Side-chain edits in a nanobody modelled against a DUF2325 domain-containing protein

The target is a DUF2325 domain-containing protein from Sandaracinus amylolyticus, and the sequence used may represent one domain of it.

Target sequence: MRLALIGGISRSADTYRKLAGDMGHALEVHDGEVGGRGSVGLRSVIARADVVLVLTDVNSHGAVGIARREAREAGKPAVLLRRCGLARLRALLETL

The binder is a nanobody (VHH), with this starting sequence: EVQLVESGGGVVQPGGSLRLSCVASRISLGNRVVAWYRQTPGNQRDWLATILRKDILVYADSVKGRFTVSRDNAKNTVYLQMNSLRPEDTALYYCRDMLDNYWGQGTLVTVSS

The site on the target comprises strand residues Met1, Val51, Ala78 and Val79, loop residues Asp50, Gly75, Lys76, Pro77 and the terminal Leu96, and helical residues Arg68, Glu73, Leu92, Glu94 and Thr95. Nanobody residues are numbered sequentially, not by an antibody scheme. All structures and binding changes described here are computational predictions, not experimental observations. Each variant carries one edit and is compared with the current lead, the best design up to that point, which is initially the starting nanobody.

Leu52Tyr alters a CDR2 leucine that rests against target Thr95 and Leu96. The variant's predicted binding is far weaker than that of the current lead. No reliable bound arrangement emerges, so its contacts are unknown. The aromatic ring may be too large for the space leucine fills.

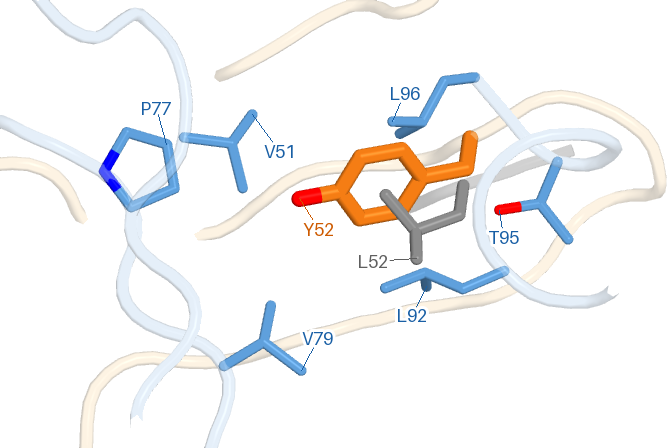
Leu52Tyr near target Val79, Leu92, Thr95 and Leu96, with the old side chain in gray, the new one in orange and target residues in blue. These views use one predicted model apiece and draw its polar contacts as dashes; the discussion ignores those that don't recur across predictions.

Val58Pro replaces a CDR2 valine that lies against target Val79. The prediction is that binding is sharply down. The complex cannot be modelled with confidence. Proline restricts the backbone and lacks an amide hydrogen, which could distort the segment facing the target strand.

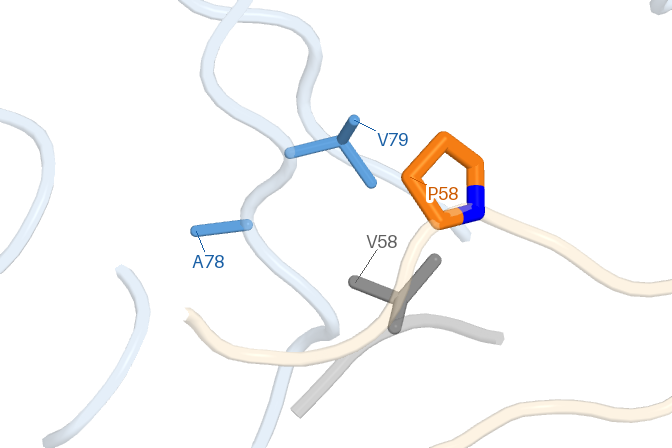
Val58Pro with target Ala78 and Val79.

Leu52Pro returns to the leucine that contacts target Thr95 and Leu96. This variant is predicted to bind much less tightly than the current lead. Again there is no dependable pose. Proline probably lacks leucine's reach and may also bend CDR2 out of shape.

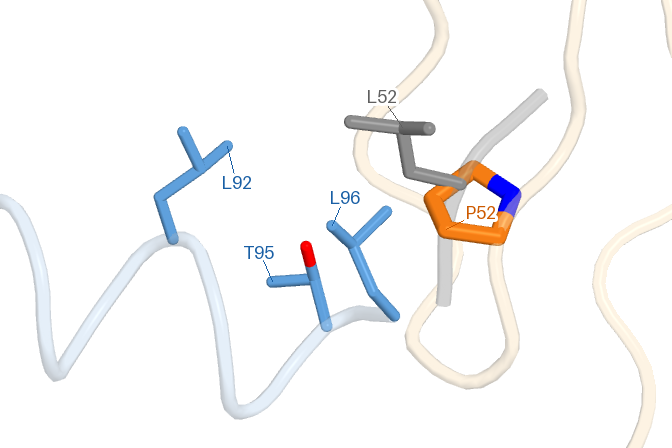
Leu52Pro with target Leu92, Thr95 and Leu96.

Leu99Arg changes a CDR3 residue that has no persistent contact with the target. The prediction flags the variant as probably tighter than the current lead. Arginine makes no lasting contact either, although binder Lys64 no longer sits close to the like-charged target Arg68. That may ease some repulsion, but no direct contact explains the gain. The variant becomes the current lead.

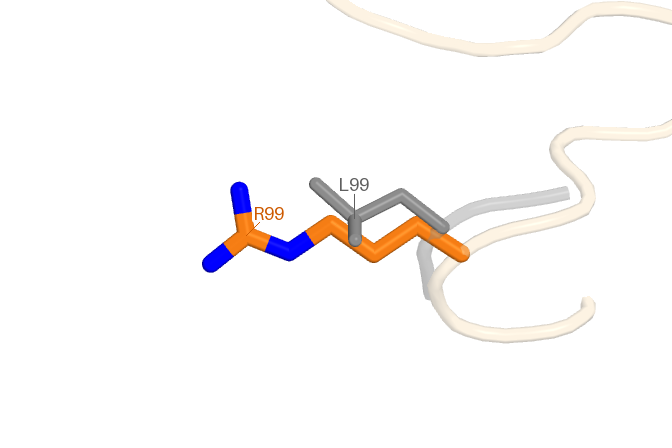
Leu99Arg, with no target residue near enough to be drawn.

Met98Ser shortens the adjacent CDR3 residue, which in the current lead lies against target Asp50 and Pro77. With this edit, recognition of the target is expected to deteriorate greatly. Serine only grazes target Met1. Elsewhere, binder Tyr37 gains packing against target Gly75, while binder Val58 loses target Val79. A small polar side chain probably leaves this part of the interface underfilled.

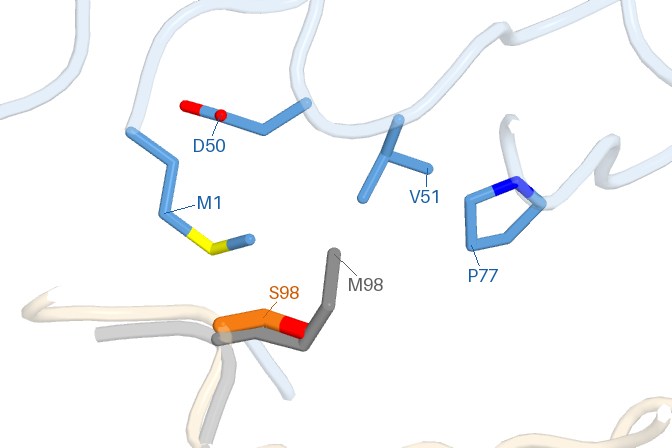
Met98Ser with target Met1, Asp50, Val51 and Pro77.

Lys54Arg exchanges a CDR2 lysine that forms a salt bridge with target Glu94. Computed binding is on par with that of the current lead. Arginine forms the same bridge, suggesting that either positive side chain serves. Lysine is retained.

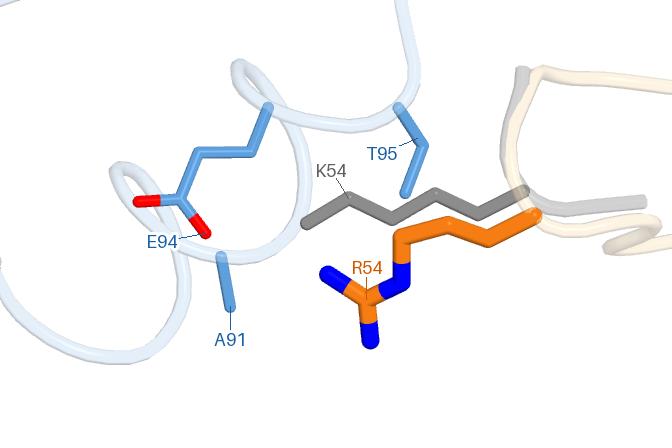
Lys54Arg with target Ala91, Glu94 and Thr95.

Ile56Val trims a CDR2 side chain that touches target Thr95. Here predicted binding is up. Valine still meets Thr95, so the contacts do not account for the difference, though the shorter branched side chain may fit more comfortably. The edit joins Leu99Arg in the current lead.

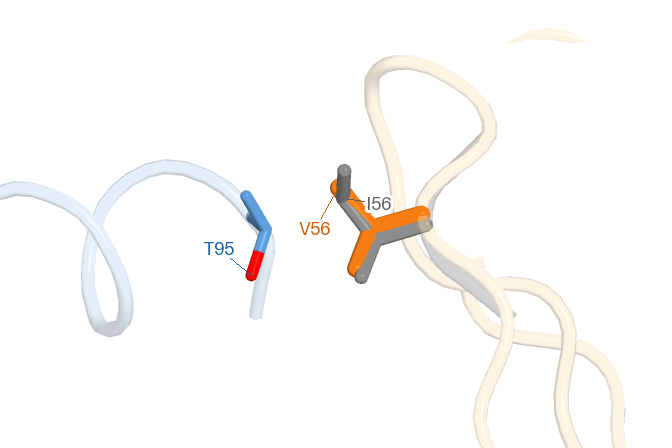
Ile56Val with target Thr95.

Arg53Thr replaces a CDR2 arginine that hydrogen bonds to the backbone of target Glu94, lies against target Thr95 and shares a main-chain hydrogen bond with it. The variant is expected to bind far less tightly than the current lead. Threonine keeps the Thr95 interactions and adds a hydrogen bond to that residue's backbone, but the bond to Glu94 is gone. The ends of helices expose carbonyl groups that suit a long, positive hydrogen-bond donor, a role threonine is probably too short to fill.

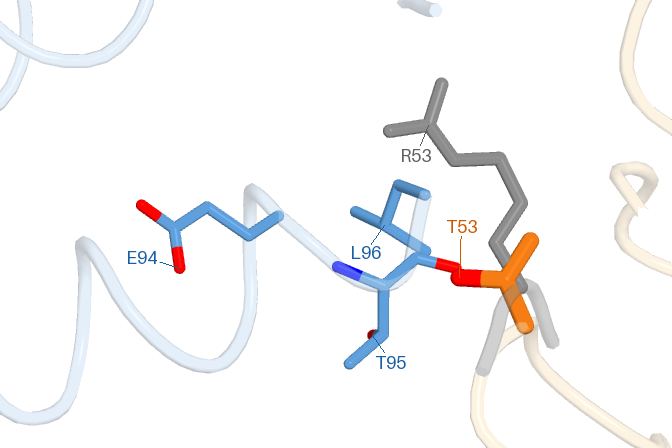
Arg53Thr with target Glu94, Thr95 and Leu96.

Val58Leu lengthens the side chain facing target Val79. As modelled, this variant is probably looser than the current lead. Leucine still contacts Val79, binder Trp47 gains packing against target Gly75, and binder Arg96 forms a salt bridge with target Asp50. These additions do not yield a net gain. Leucine branches farther from the backbone than valine and may suit the local shape less well.

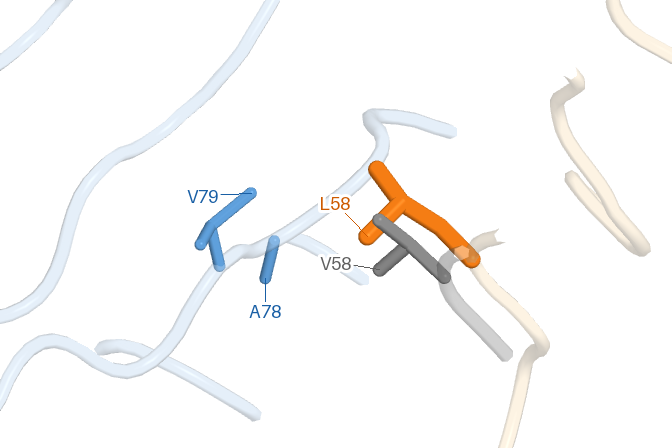
Val58Leu with target Ala78 and Val79.

Leu57Thr affects a CDR2 residue with no sustained target contact. Recognition is predicted to continue essentially unaltered, and the edit is not kept. Threonine does not engage the target either. Binder Lys64 again approaches target Arg68 without evident cost, which weakens the idea that their separation explains the benefit of Leu99Arg.

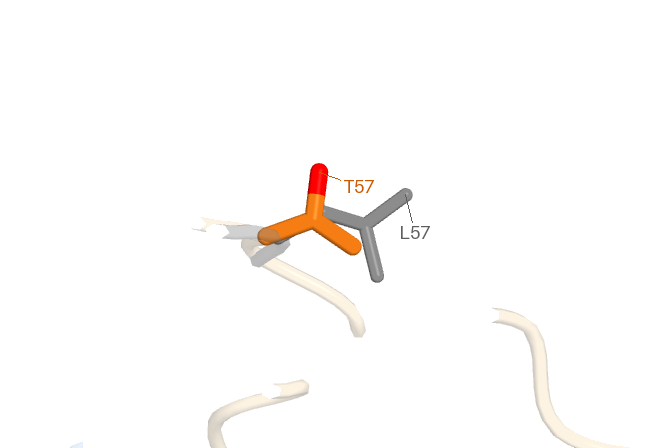
Leu57Thr, with no target residue within drawing distance.

Val58Ile adds a carbon to the valine that meets target Val79. Modelled binding is comparable to that of the current lead. Isoleucine preserves the contact. Like valine, and unlike leucine, it branches at the beta carbon, a shape that may matter more here than volume alone. Valine stays.

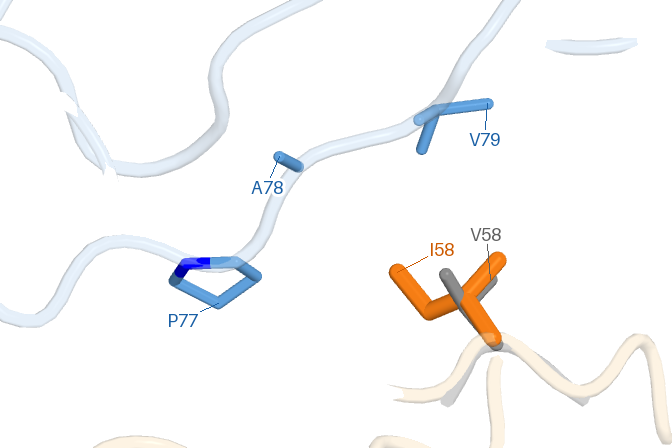
Val58Ile with target Pro77, Ala78 and Val79.

Leu52Thr puts a small polar residue in place of the leucine spanning target Thr95 and Leu96. The prediction is a steep fall in binding. Threonine reaches only Thr95. Binder Tyr37 loses its hydrogen bond to the target Gly75 backbone, and binder Lys54 loses its bridge to target Glu94. Meanwhile, binder Arg53 settles against target Leu96, binder Arg96 pairs with target Asp50, and binder Lys64 nears target Arg68. Such widespread changes suggest that leucine helps seat the whole nanobody.

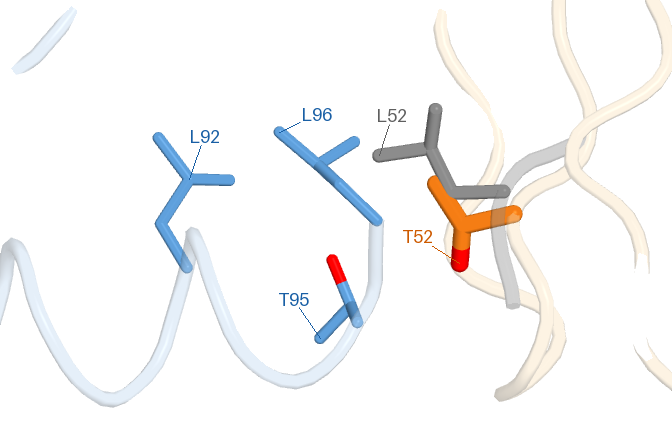
Leu52Thr with target Leu92, Thr95 and Leu96.

Met98Ile substitutes a branched side chain for the methionine lying against target Asp50 and Pro77. The variant is predicted to bind more tightly than the current lead. Isoleucine keeps Asp50 and trades Pro77 for target Met1, while binder Tyr37 gains packing against target Gly75. That Tyr37 contact also appeared with serine, so the likelier explanation is isoleucine's compact nonpolar bulk against Met1. The current lead now carries Ile56Val, Met98Ile and Leu99Arg.

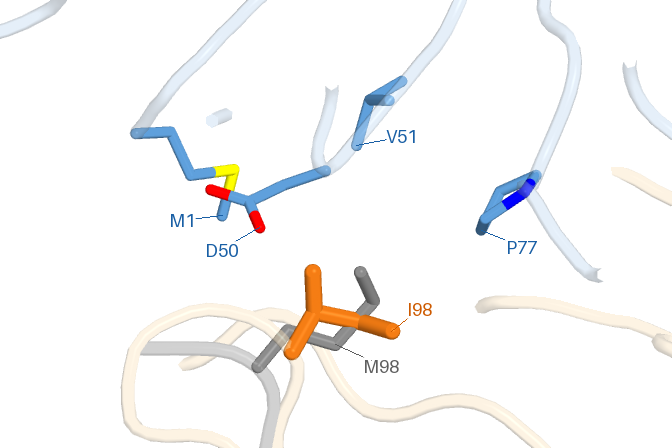
Met98Ile with target Met1, Asp50, Val51 and Pro77.

Leu52Glu introduces a negative charge where leucine contacts target Thr95 and Leu96. The variant is computed to be much looser than the current lead. It yields no trustworthy bound structure. Burying a carboxylate against a largely nonpolar surface would be costly, a plausible reason for the result.

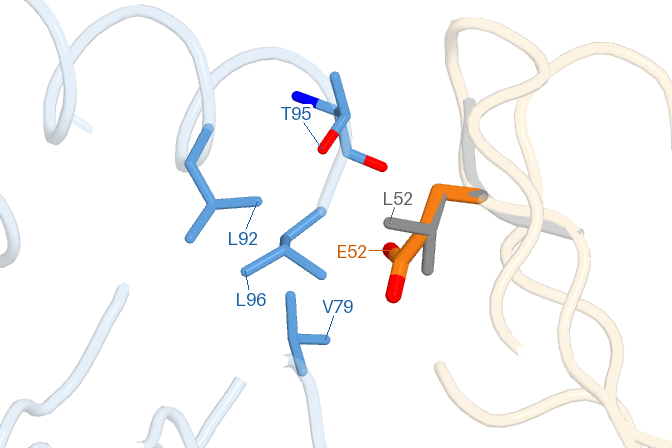
Leu52Glu laid onto the earlier design's pose, with target Val79, Leu92, Thr95 and Leu96.

Val58Phe places an aromatic ring at the position facing target Val79. Should this edit be made, recognition is expected to worsen markedly. Phenylalanine still touches Val79, so the loss is not a matter of a missing contact. Together with the leucine and isoleucine results, this suggests a space that favors compact beta-branched residues and accommodates a ring poorly.

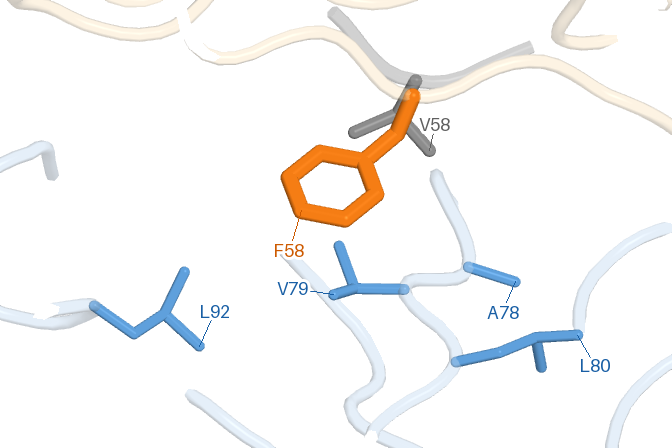
Val58Phe with target Ala78, Val79, Leu80 and Leu92.

Thr50Ile changes a CDR2 threonine that only brushes target Pro77. Predicted binding is weaker than that of the current lead. Isoleucine makes fuller contact with Pro77, and binder Arg96 gains a salt bridge to target Asp50, but binder Tyr37 loses both its hydrogen bond and its packing with target Gly75. The extra bulk may displace the target loop from the nanobody framework.

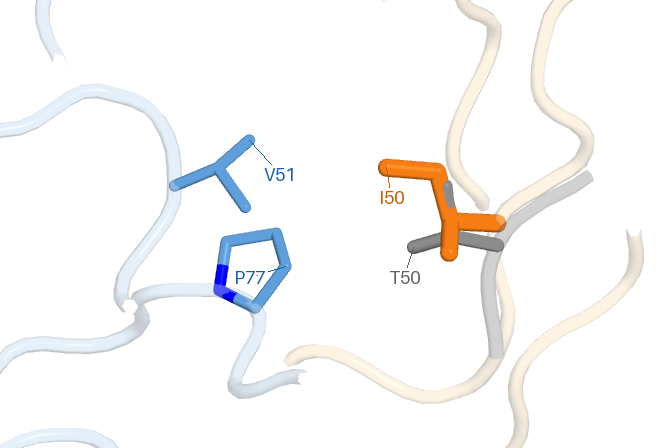
Thr50Ile with target Val51 and Pro77.

Lys54Arg is tested again, now in the lead containing Val56 and Ile98, where lysine still pairs with target Glu94. The computed effect on binding is flat. Arginine keeps the salt bridge and also packs against Glu94, without apparent benefit. The charge seems to be what counts, and lysine remains.

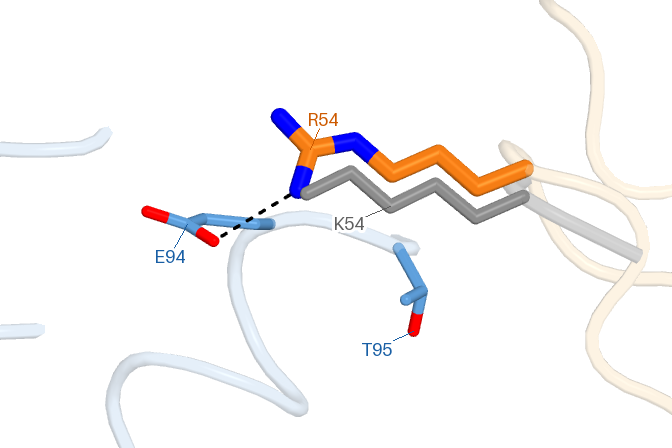
Lys54Arg with target Glu94 and Thr95.

Leu57Thr is likewise repeated in this background, where the leucine still makes no regular target contact. The variant is expected to bind about as tightly as the current lead. Threonine also stays clear of the target, consistent with a side chain outside the interface. The edit is not adopted.

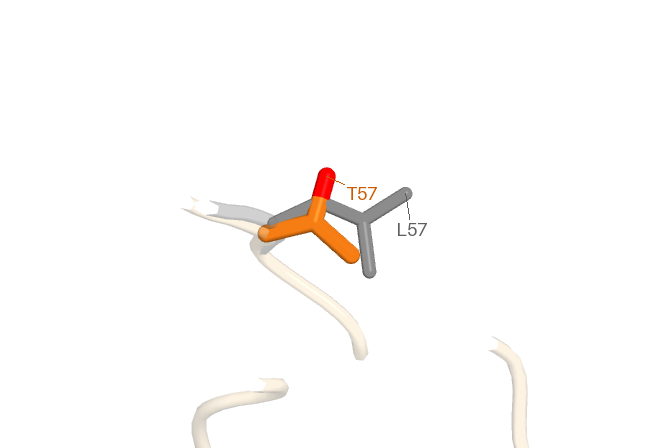
Leu57Thr, with no target residue close enough to appear.

Leu52Val shortens the side chain that contacts target Thr95 and Leu96 while keeping it nonpolar. The prediction marks the variant as far looser than the current lead. No convincing pose is obtained. Since valine fares poorly, as do tyrosine, proline, threonine and glutamate, the position appears to need leucine's length and shape as well as its hydrophobicity.

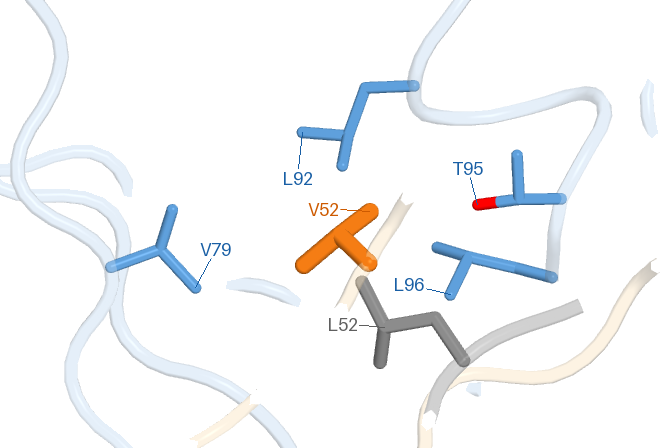
Leu52Val with target Val79, Leu92, Thr95 and Leu96.

The best design overall carries Ile56Val, Met98Ile and Leu99Arg. It is predicted to bind far better than the starting nanobody, and its interface is modelled with confidence.

Final sequence: EVQLVESGGGVVQPGGSLRLSCVASRISLGNRVVAWYRQTPGNQRDWLATILRKDVLVYADSVKGRFTVSRDNAKNTVYLQMNSLRPEDTALYYCRDIRDNYWGQGTLVTVSS

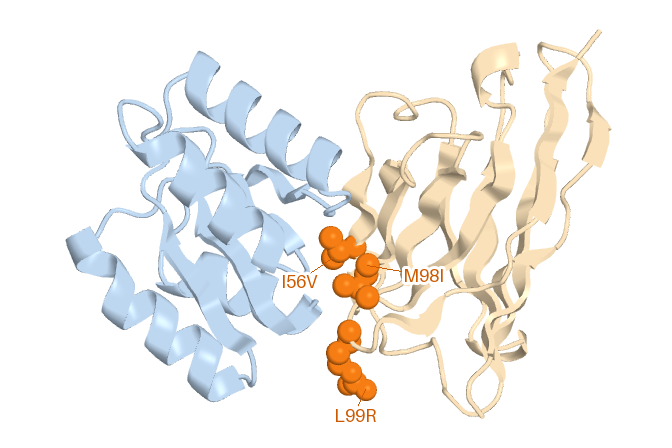
The whole final complex, with the target in pale blue, the binder in pale orange and the side chains that differ from the start as orange spheres.

The predictions favor a binder whose CDR2 fits closely around the end of the target's terminal helix. They favor Leu52 against target Thr95 and Leu96, Arg53 hydrogen bonding to the backbone of target Glu94 and Leu96, and lysine or arginine at 54 opposite Glu94. Nearby, valine is preferred to isoleucine at 56 against target Thr95, and either suits position 58 against target Val79. In CDR3, the preference is for nonpolar bulk at 98, with isoleucine the best tried, against target Met1 and Asp50. Arginine at 99 is favored for reasons that remain unclear, while position 57 accepts leucine or threonine.

The remaining binder contacts in the final model are Val33 with target Met1 and Leu96, Tyr37 with target Gly75, Trp47 with target Pro77, and a salt bridge from Asp61 to target Arg68. None of these binder positions was edited, so their individual importance is untested. The predictions argue against every tested replacement of Leu52, against small polar residues at 53 or 98, against proline, leucine or phenylalanine at 58, and against isoleucine at 50. They also caution against judging an edit by added contacts alone, since the bridge from binder Arg96 to target Asp50 arises only in variants predicted to bind more weakly.